Editing an antibody Fv against an EthD domain-containing protein

The target was an EthD domain-containing protein from Helotiales.

Target sequence: MAPTTVTFLYPVVPVTSKPFNFEYYLATHMPWVQKSWSKFGLQKWEVMKLDPVGGYTTELIMHWESLEAFRKALEEDSVDIMADIPNFSTVSPVQIWGDVVGGN

Starting Fv, with heavy (H:) and light (L:) chains each numbered sequentially and target residues left unprefixed: VH: QVQLVQSGAEVKKPGASVKVSCKASGYSSTILAIHWVRQAPGQGLEWMGRILVMYGITKYAPRLQDRVTMTRDTSTSTVYMELSSLRSEDTAVYYCASVYGDTMYWGQGTTVTVSS VL: DVVMTQSPLSLPVTLGQPASISCKSSQSLPESDSNNGFNWFQQRPGQSPRRLIYQVSNRSPGVPDRFSGSGSGTDFTLKISRVEAEDVGVYYCLQKLKTLYLFGQGTRLEIK

Computed backbone of the complex, before any changes:
């Protein structure tokens, strides 16, 4: 099974909306994600504060043992994690994923 | 703000199937989990299962898993619950529900009556 | 099989007095299921249910602070410090057990 990355991209929001809450995300949400999903094969995650000129403010990259591992985590323990998104973002992320086909 | 709007009441005979829809609106709904909960007349709440809308991943209550199917159409932000081999005991109000943030949203309920 | 059992099933209360509803799990549950996945719901006559309490003790938005939840392990309690007329209805506990969700049988609260 090929290693898989799963990426969540959070779009830029209007100035009248709350900005992405990095403090909550890194102190509360991501530790919860790690605790819940490591047993299913989440190997590493990285959070980036993005230059908004590209249309996004925040990127989460997750490194999974496989796509099947990610699907298992979704099936077993995702409802509350996904429901937490409004506590740090006023918009839903764009989600993209794929098998790693190269690297160093 | 999320709103959940369900399809209208249904009358069915034993042995038939029913398919109830739940349309989410007012926010991007693809990340939602939609739960289905039913309530027979004068009875308590029974969780039937849930579907992760974006992925189509389902989990069903063991009592119902042989008869319930949940599907979705992400382009219309609609989920469907189908219950087959209906019995009189399946007469109930069927609700869809979803949690987003610290708020839980409920559909208005769909009455399904199974009578011979 | 895990069963959530509420007591009392019927709860007549004088207006302005406190009320307490118990919900007990038939089996000991893992901490992540018993404490983080425990909820209380209210269903007023003729209405859809609404969530009052999530994660044992957190009030949902718009829920008055006269409602409080507590408990751990197998034993959970919903308290109403001063019952008001609009509190009439049926109260349900809900326990998340891994990927499943289990409702208690309900407690009917009435003003006597």
């Amino acid at each position: 099974m090929a290693p898989t990355t799963v990426t969540f991209l959070y779009p830029v929001v209007p100035v009248t909306s709350k900005p992405f809450n990095f403090e909550y995300y890194l102190a509360t949400h991501m530790p919860w994600v790690q605790k819940s999903w490591s047993k299913f094969g989440l190997q590493k995650w990285e959070v980036m504060k993005l230059d908004p000129v590209g249309g996004y403010t925040t990127e989460l990259i997750m490194h999974w043992e496989s796509l099947e591992a990610f699907r298992k985590a979704l099936e077993e323990d995702s409802v509350d994690i996904m429901a937490d998104i409004p506590n740090f973002s006023t918009v839903s992320p764009v989600q993209i994923w794929g098998d790693v086909v190269g690297g160093n | 703000q999320v709103q959940l709007v369900q399809s209208g009441a249904e009358v069915k005979k034993p042995g038939a199937s029913v398919k109830v829809s739940c349309k989410a609106s007012g926010y991007s709904s693809t990340i939602l989990a939609i739960h289905w909960v039913r309530q027979a007349p004068g009875q308590g709440l029974e969780w039937m299962g849930r579907i992760l809308v974006m992925y189509g991943i389902t989990k069903y209550a063991p009592r119902l898993q042989d008869r319930v199917t949940m599907t979705r159409d992400t382009s219309t932000s609609t989920v469907y619950m189908e219950l087959s081999s209906l019995r009189s005991e399946d007469t109930a109000v069927y609700y869809c529900a979803s949690v987003y943030g610290d708020t839980m949203y409920w559909g208005q309920g769909t009455t399904v009556t199974v009578s011979s | 099989d895990v069963v959530m059992t509420q007591s009392p099933l019927s709860l007549p209360v004088t207006l302005g007095q406190p009320a307490s509803i118990s919900c007990k799990s038939s089996q000991s549950l893992p901490e992540s299921d018993s404490n983080n996945g425990f909820n209380w719901f209210q269903q007023r006559p003729g209405q859809s249910p609404r969530r009052l309490i999530y994660q044992v003790s957190n009030r949902s938005p718009g829920v008055p602070d006269r409602f409080s939840g507590s408990g751990s392990g197998t034993d959970f309690t919903l308290k109403i410090s001063r019952v008001e007329a609009e509190d009439v209805g049926v109260y349900y506990c809900l326990q998340k057990l891994k990927t499943l969700y289990l409702f208690g049988q309900g407690t009917r609260l009435e003003i006597k």

Every structure and outcome here reflects a computational prediction, not a laboratory measurement.

With H:S28T/H:M54Y, the first mutant was predicted to engage the target better than the starting Fv. In CDR-H1, H:S28 had only grazed S92, whereas threonine rested against T90. In CDR-H2, tyrosine replaced a methionine's faint contacts with firmer packing against Q95. H:I31 also reached P93, while L:K96 lost its salt bridge to D80. The added methyl and the aromatic ring may each have improved the fit. This mutant became the reference, the design to beat.

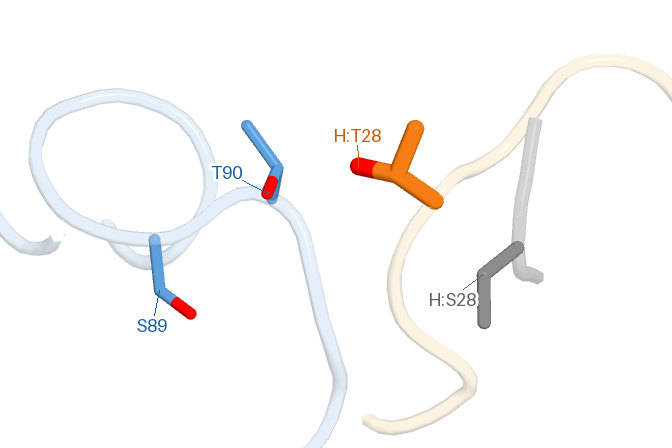
H:S28T near target S89 and T90, with the old side chain overlaid in gray, the new one in orange and target residues in blue. Only one of the repeated predictions is pictured each time, with dashes for its possible hydrogen bonds; only those that persist from model to model count as bonds in the text.

When H:I31L was introduced, the modelled complex was tighter. Isoleucine had touched M82, I85 and P93, and leucine kept the last two. The contacts do not explain the gain, though leucine's different branching may suit this hydrophobic patch. The edit was kept.

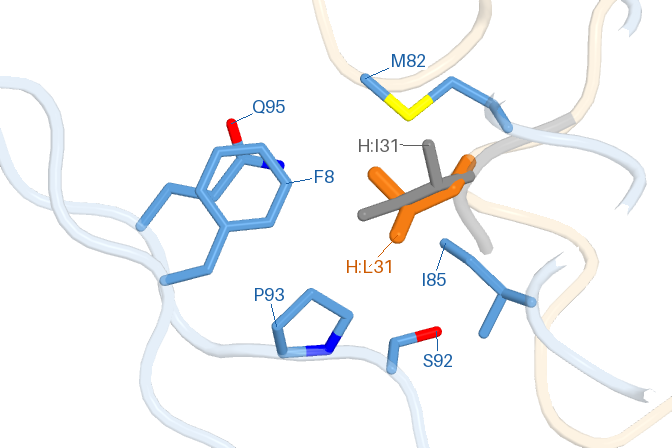
H:I31L among target M82, I85, P93 and their neighbors.

Swapped into the reference, L:S34G did not alter predicted binding. This CDR-L1 serine had no stable target contact, and glycine only brushed K35. Despite some new contacts elsewhere, the edit was dropped.

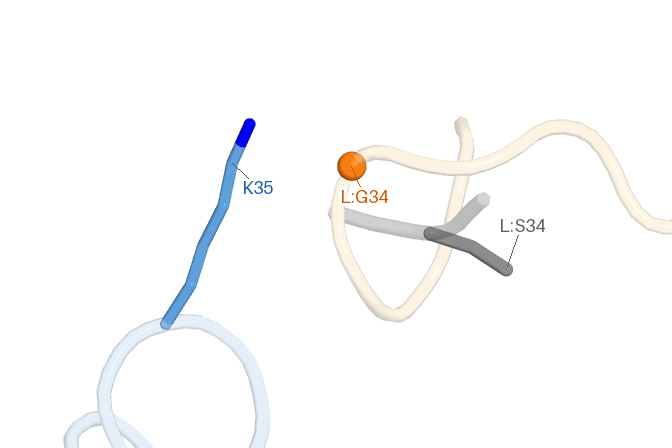
L:S34G beside target K35.

The H:L52A/H:G101Y/L:Y101N mutant appeared a far weaker binder in the model. H:L52 had rested against L74, H:G101 had made a backbone hydrogen bond with A83, and L:Y101 had skimmed V79. The mutant could not be placed reliably on the target, so its contacts were unknown. Lost hydrophobic bulk or crowding at the former glycine could have been responsible. The reference stayed.

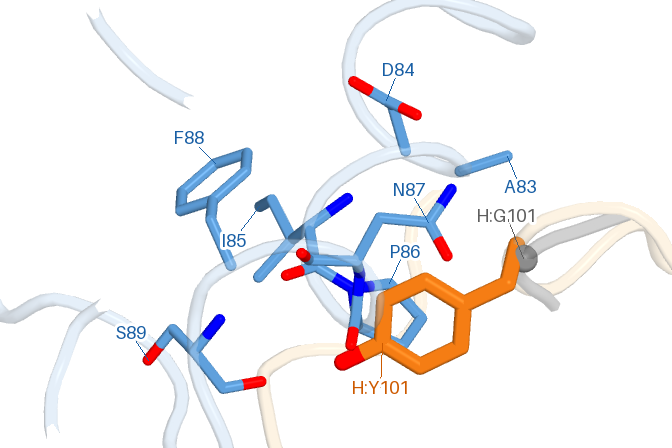
H:G101Y laid onto the earlier pose, beside target A83 through S89.

With L:N35R, engagement was expected to be preserved. Neither asparagine nor arginine held a steady target contact from this CDR-L1 position, which probably explains the indifference. The reference was unchanged.

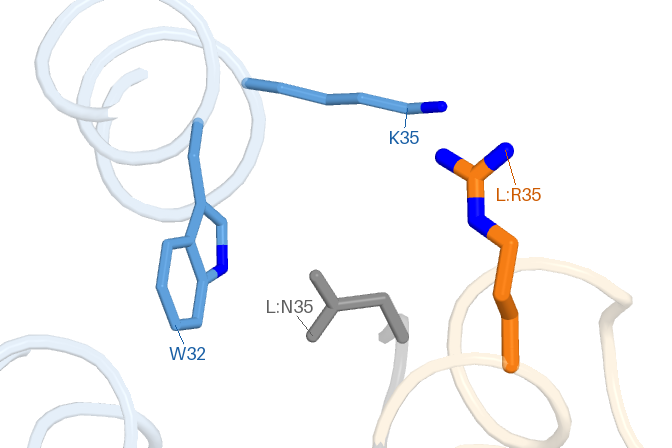
L:N35R near target W32 and K35.

When H:Y54D/H:Y100L was introduced, the predicted complex was weaker. Aspartate traded the ring's packing against Q95 for a hydrogen bond. In CDR-H3, leucine still met P86, but H:L31 lost I85. New salt bridges to E75 and D80 did not make up the difference. Removing two aromatic faces plausibly loosened the fit, and neither edit was kept.

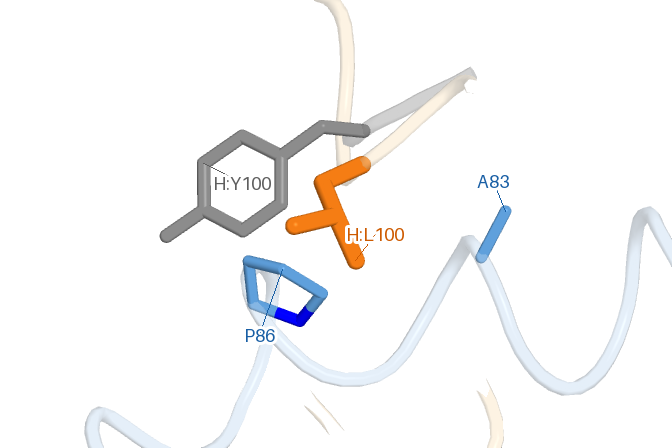
H:Y100L beside target A83 and P86.

Placed in the reference, L:N35R/L:K96R/L:T99G boosted predicted binding. In CDR-L3, L:K96 had hydrogen-bonded to the backbone of E76, whereas arginine formed salt bridges with both D77 and D80, as its broad charged group allows. L:G99 exchanged threonine's packing against E76 for a backbone hydrogen bond, and L:K98 settled against that same glutamate. L:R35 lay near the like-charged K35. Since L:N35R alone had been neutral, the CDR-L3 pair was the likelier source of the gain, though neither was tested separately. All three edits were carried forward.

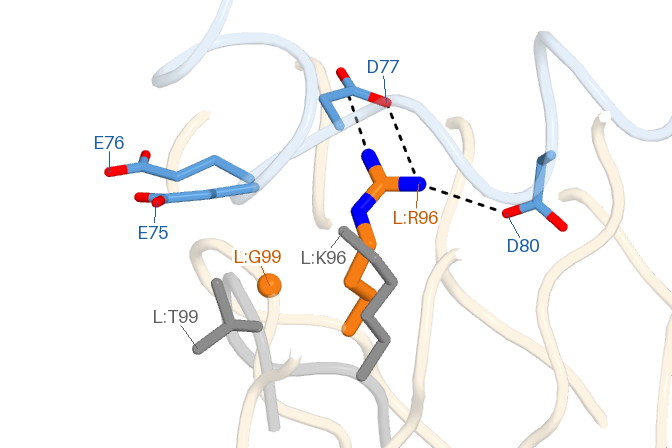
L:K96R and L:T99G with target E75, E76, D77 and D80.

The H:Y100M mutant was seemingly a weaker binder when modelled. Tyrosine had lain against P86, but methionine only grazed P86 and A83, and H:D102 lost its hydrogen bond to N87. Aromatic rings pair well with proline, and a flexible chain was probably a poor substitute. Tyrosine stayed.

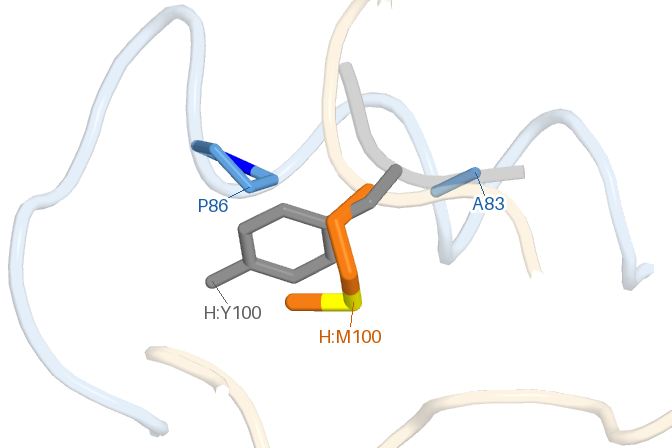
H:Y100M beside target A83 and P86.

With L:D33S, predicted engagement held level. The CDR-L1 aspartate had no persistent contact, and serine came only lightly against S36 and K39. L:R35 gained W32 while H:L31 lost Q95, and the edit was set aside.

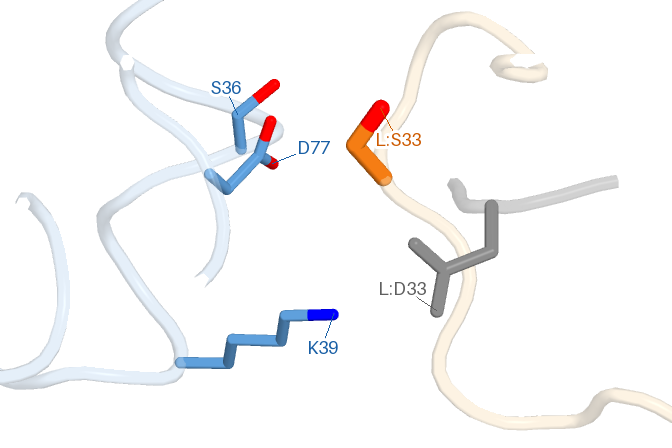
L:D33S near target S36, K39 and D77.

When H:D102N was introduced, the computed complex was about as tight as before. Asparagine kept the CDR-H3 hydrogen bond to N87 and removed a negative charge near D84. That apparent repulsion may have cost little, and the reference kept its aspartate.

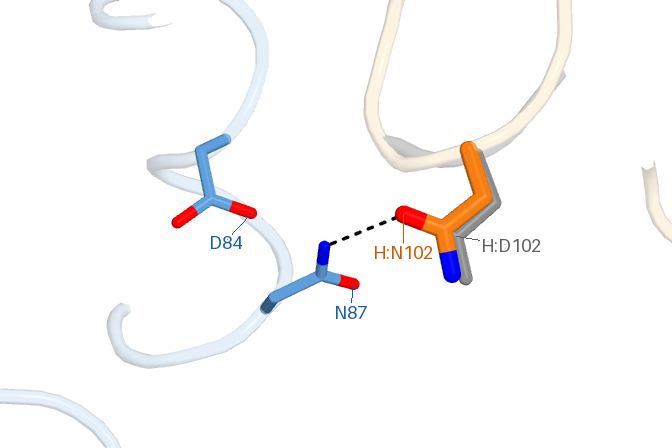
H:D102N beside target D84 and N87.

Swapped into the reference, L:Y101M impaired predicted binding. This CDR-L3 tyrosine had only skimmed V79 and D80, and methionine made no lasting contact. More tellingly, L:K98 and L:G99 both let go of E76, although H:K59 gained a salt bridge to it. The ring may have supported the loop's shape, and it was retained.

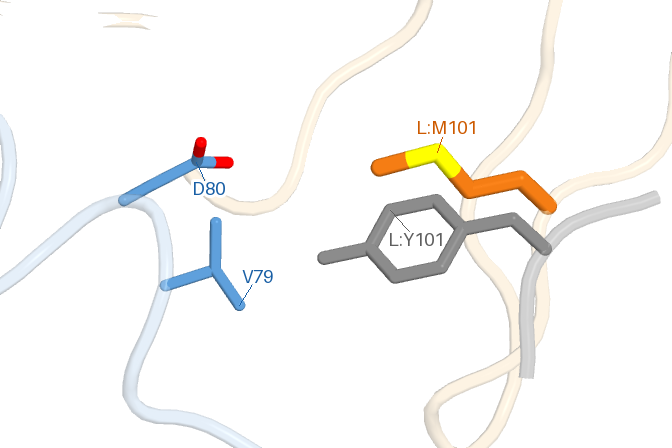
L:Y101M near target V79 and D80.

The H:V99P mutant, modelled with the target, appeared a stronger binder. Valine had contacted A83, while proline met both V79 and A83, though H:L31 lost Q95. The compact ring seemed to suit these small nonpolar side chains and may also have stiffened CDR-H3. This became the reference.

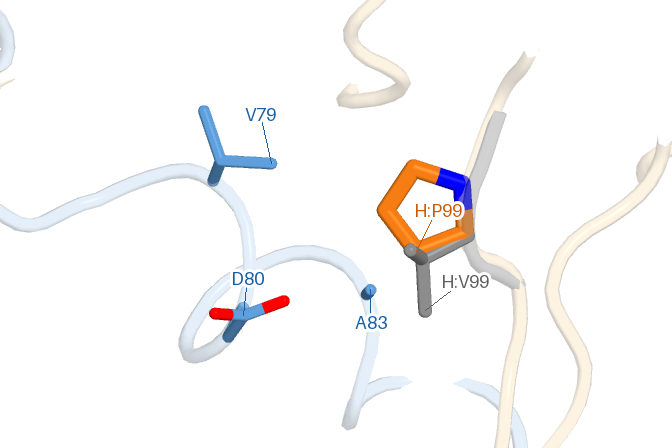
H:V99P with target V79, D80 and A83.

With L:S32Q, engagement was predicted to stay much the same. Serine's hydrogen bond to K39 gave way to glutamine lying against K35, while L:D33 gained a salt bridge to K39 and L:N36 a hydrogen bond to S36. CDR-L1 seemed to exchange one set of contacts for an equivalent one, and the edit was not kept.

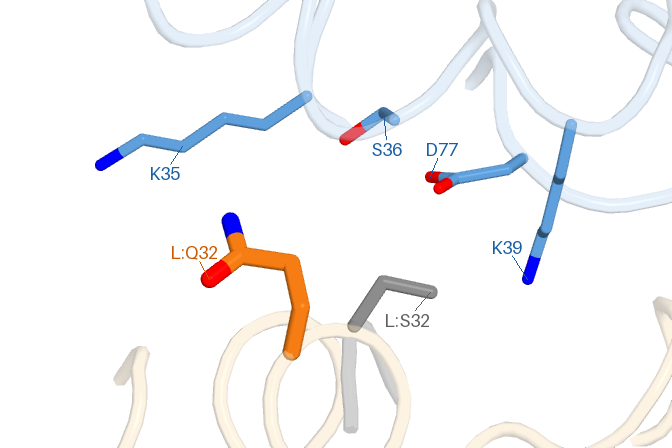
L:S32Q among target K35, S36, K39 and D77.

When H:Y55L/H:Y100I/L:D33I was introduced, the modelled complex was far weaker. In CDR-H2, H:Y55 had contacted L74 and Q95 and hydrogen-bonded to the latter, whereas leucine touched W97 instead. H:I100 only brushed A83 and P86. L:I33 removed a like charge near D77 but hardly reached K39, and the hydrogen bonds from H:T30 to S92 and L:S32 to K39 disappeared. Given the earlier tolerance of L:D33S, the lost tyrosines were the likelier cause. The reference stood.

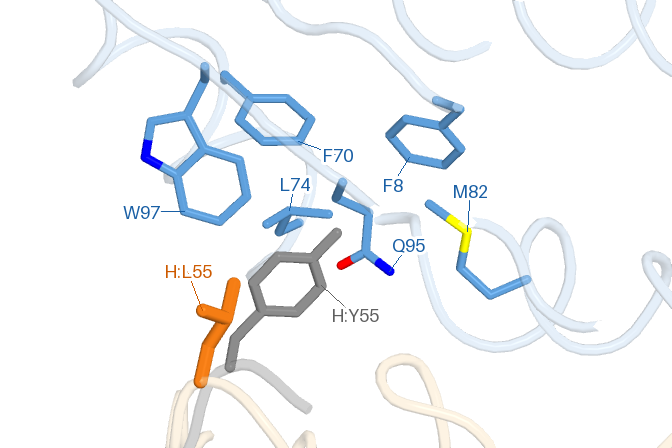
H:Y55L with target L74, Q95, W97 and nearby residues.

Placed in the reference, H:T30D/H:P99Y sharply reduced predicted binding. In CDR-H1, aspartate preserved threonine's hydrogen bonds to S92, while H:Y99 kept A83 but lost V79. Tyrosine may have been too bulky where valine and proline had fitted, although the new charge could also have contributed. Both edits were dropped.

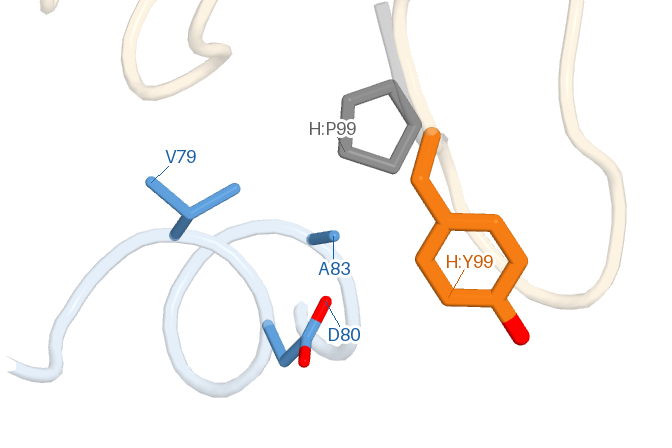
H:P99Y with target V79, D80 and A83.

The best design overall therefore carried H:S28T/H:I31L/H:M54Y/H:V99P/L:N35R/L:K96R/L:T99G. It was predicted to bind far better than the starting Fv, with a confidently modelled interface.

Final Fv: VH: QVQLVQSGAEVKKPGASVKVSCKASGYTSTLLAIHWVRQAPGQGLEWMGRILVYYGITKYAPRLQDRVTMTRDTSTSTVYMELSSLRSEDTAVYYCASPYGDTMYWGQGTTVTVSS VL: DVVMTQSPLSLPVTLGQPASISCKSSQSLPESDSRNGFNWFQQRPGQSPRRLIYQVSNRSPGVPDRFSGSGSGTDFTLKISRVEAEDVGVYYCLQRLKGLYLFGQGTRLEIK

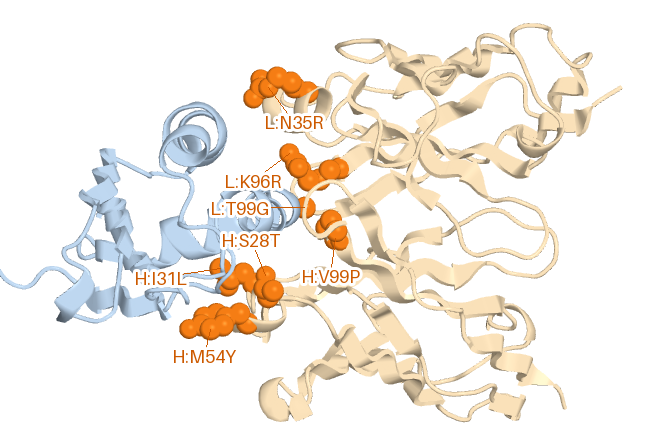
The final complex, with the target in pale blue, the binder in pale orange and side chains that differ from the start as orange spheres.

Against this target, the predictions favor a heavy chain that fits closely over the nonpolar helical surface: leucine at H:31 against M82, I85 and P93, a compact proline at H:99 against V79 and A83, and tyrosine at H:100 against P86. The best design also covered L74 and Q95 with H:L52, H:I57 and tyrosines at H:54 and H:55, and anchored itself by hydrogen bonds from H:T28 and H:T30 to S92 and from H:G101 to A83. For the acidic stretch of E76, D77 and D80, the predictions favor arginine at L:96 together with glycine at L:99, with L:Y101 left in place.

They disfavor replacing the tyrosines at H:100 and L:101. On the less certain evidence of combined edits, they also disfavor losing the CDR-H2 rings, shrinking H:L52, charging H:30 or putting large side chains at H:99 and H:101. Single edits in CDR-L1 and neutralizing H:D102 offered little predicted benefit.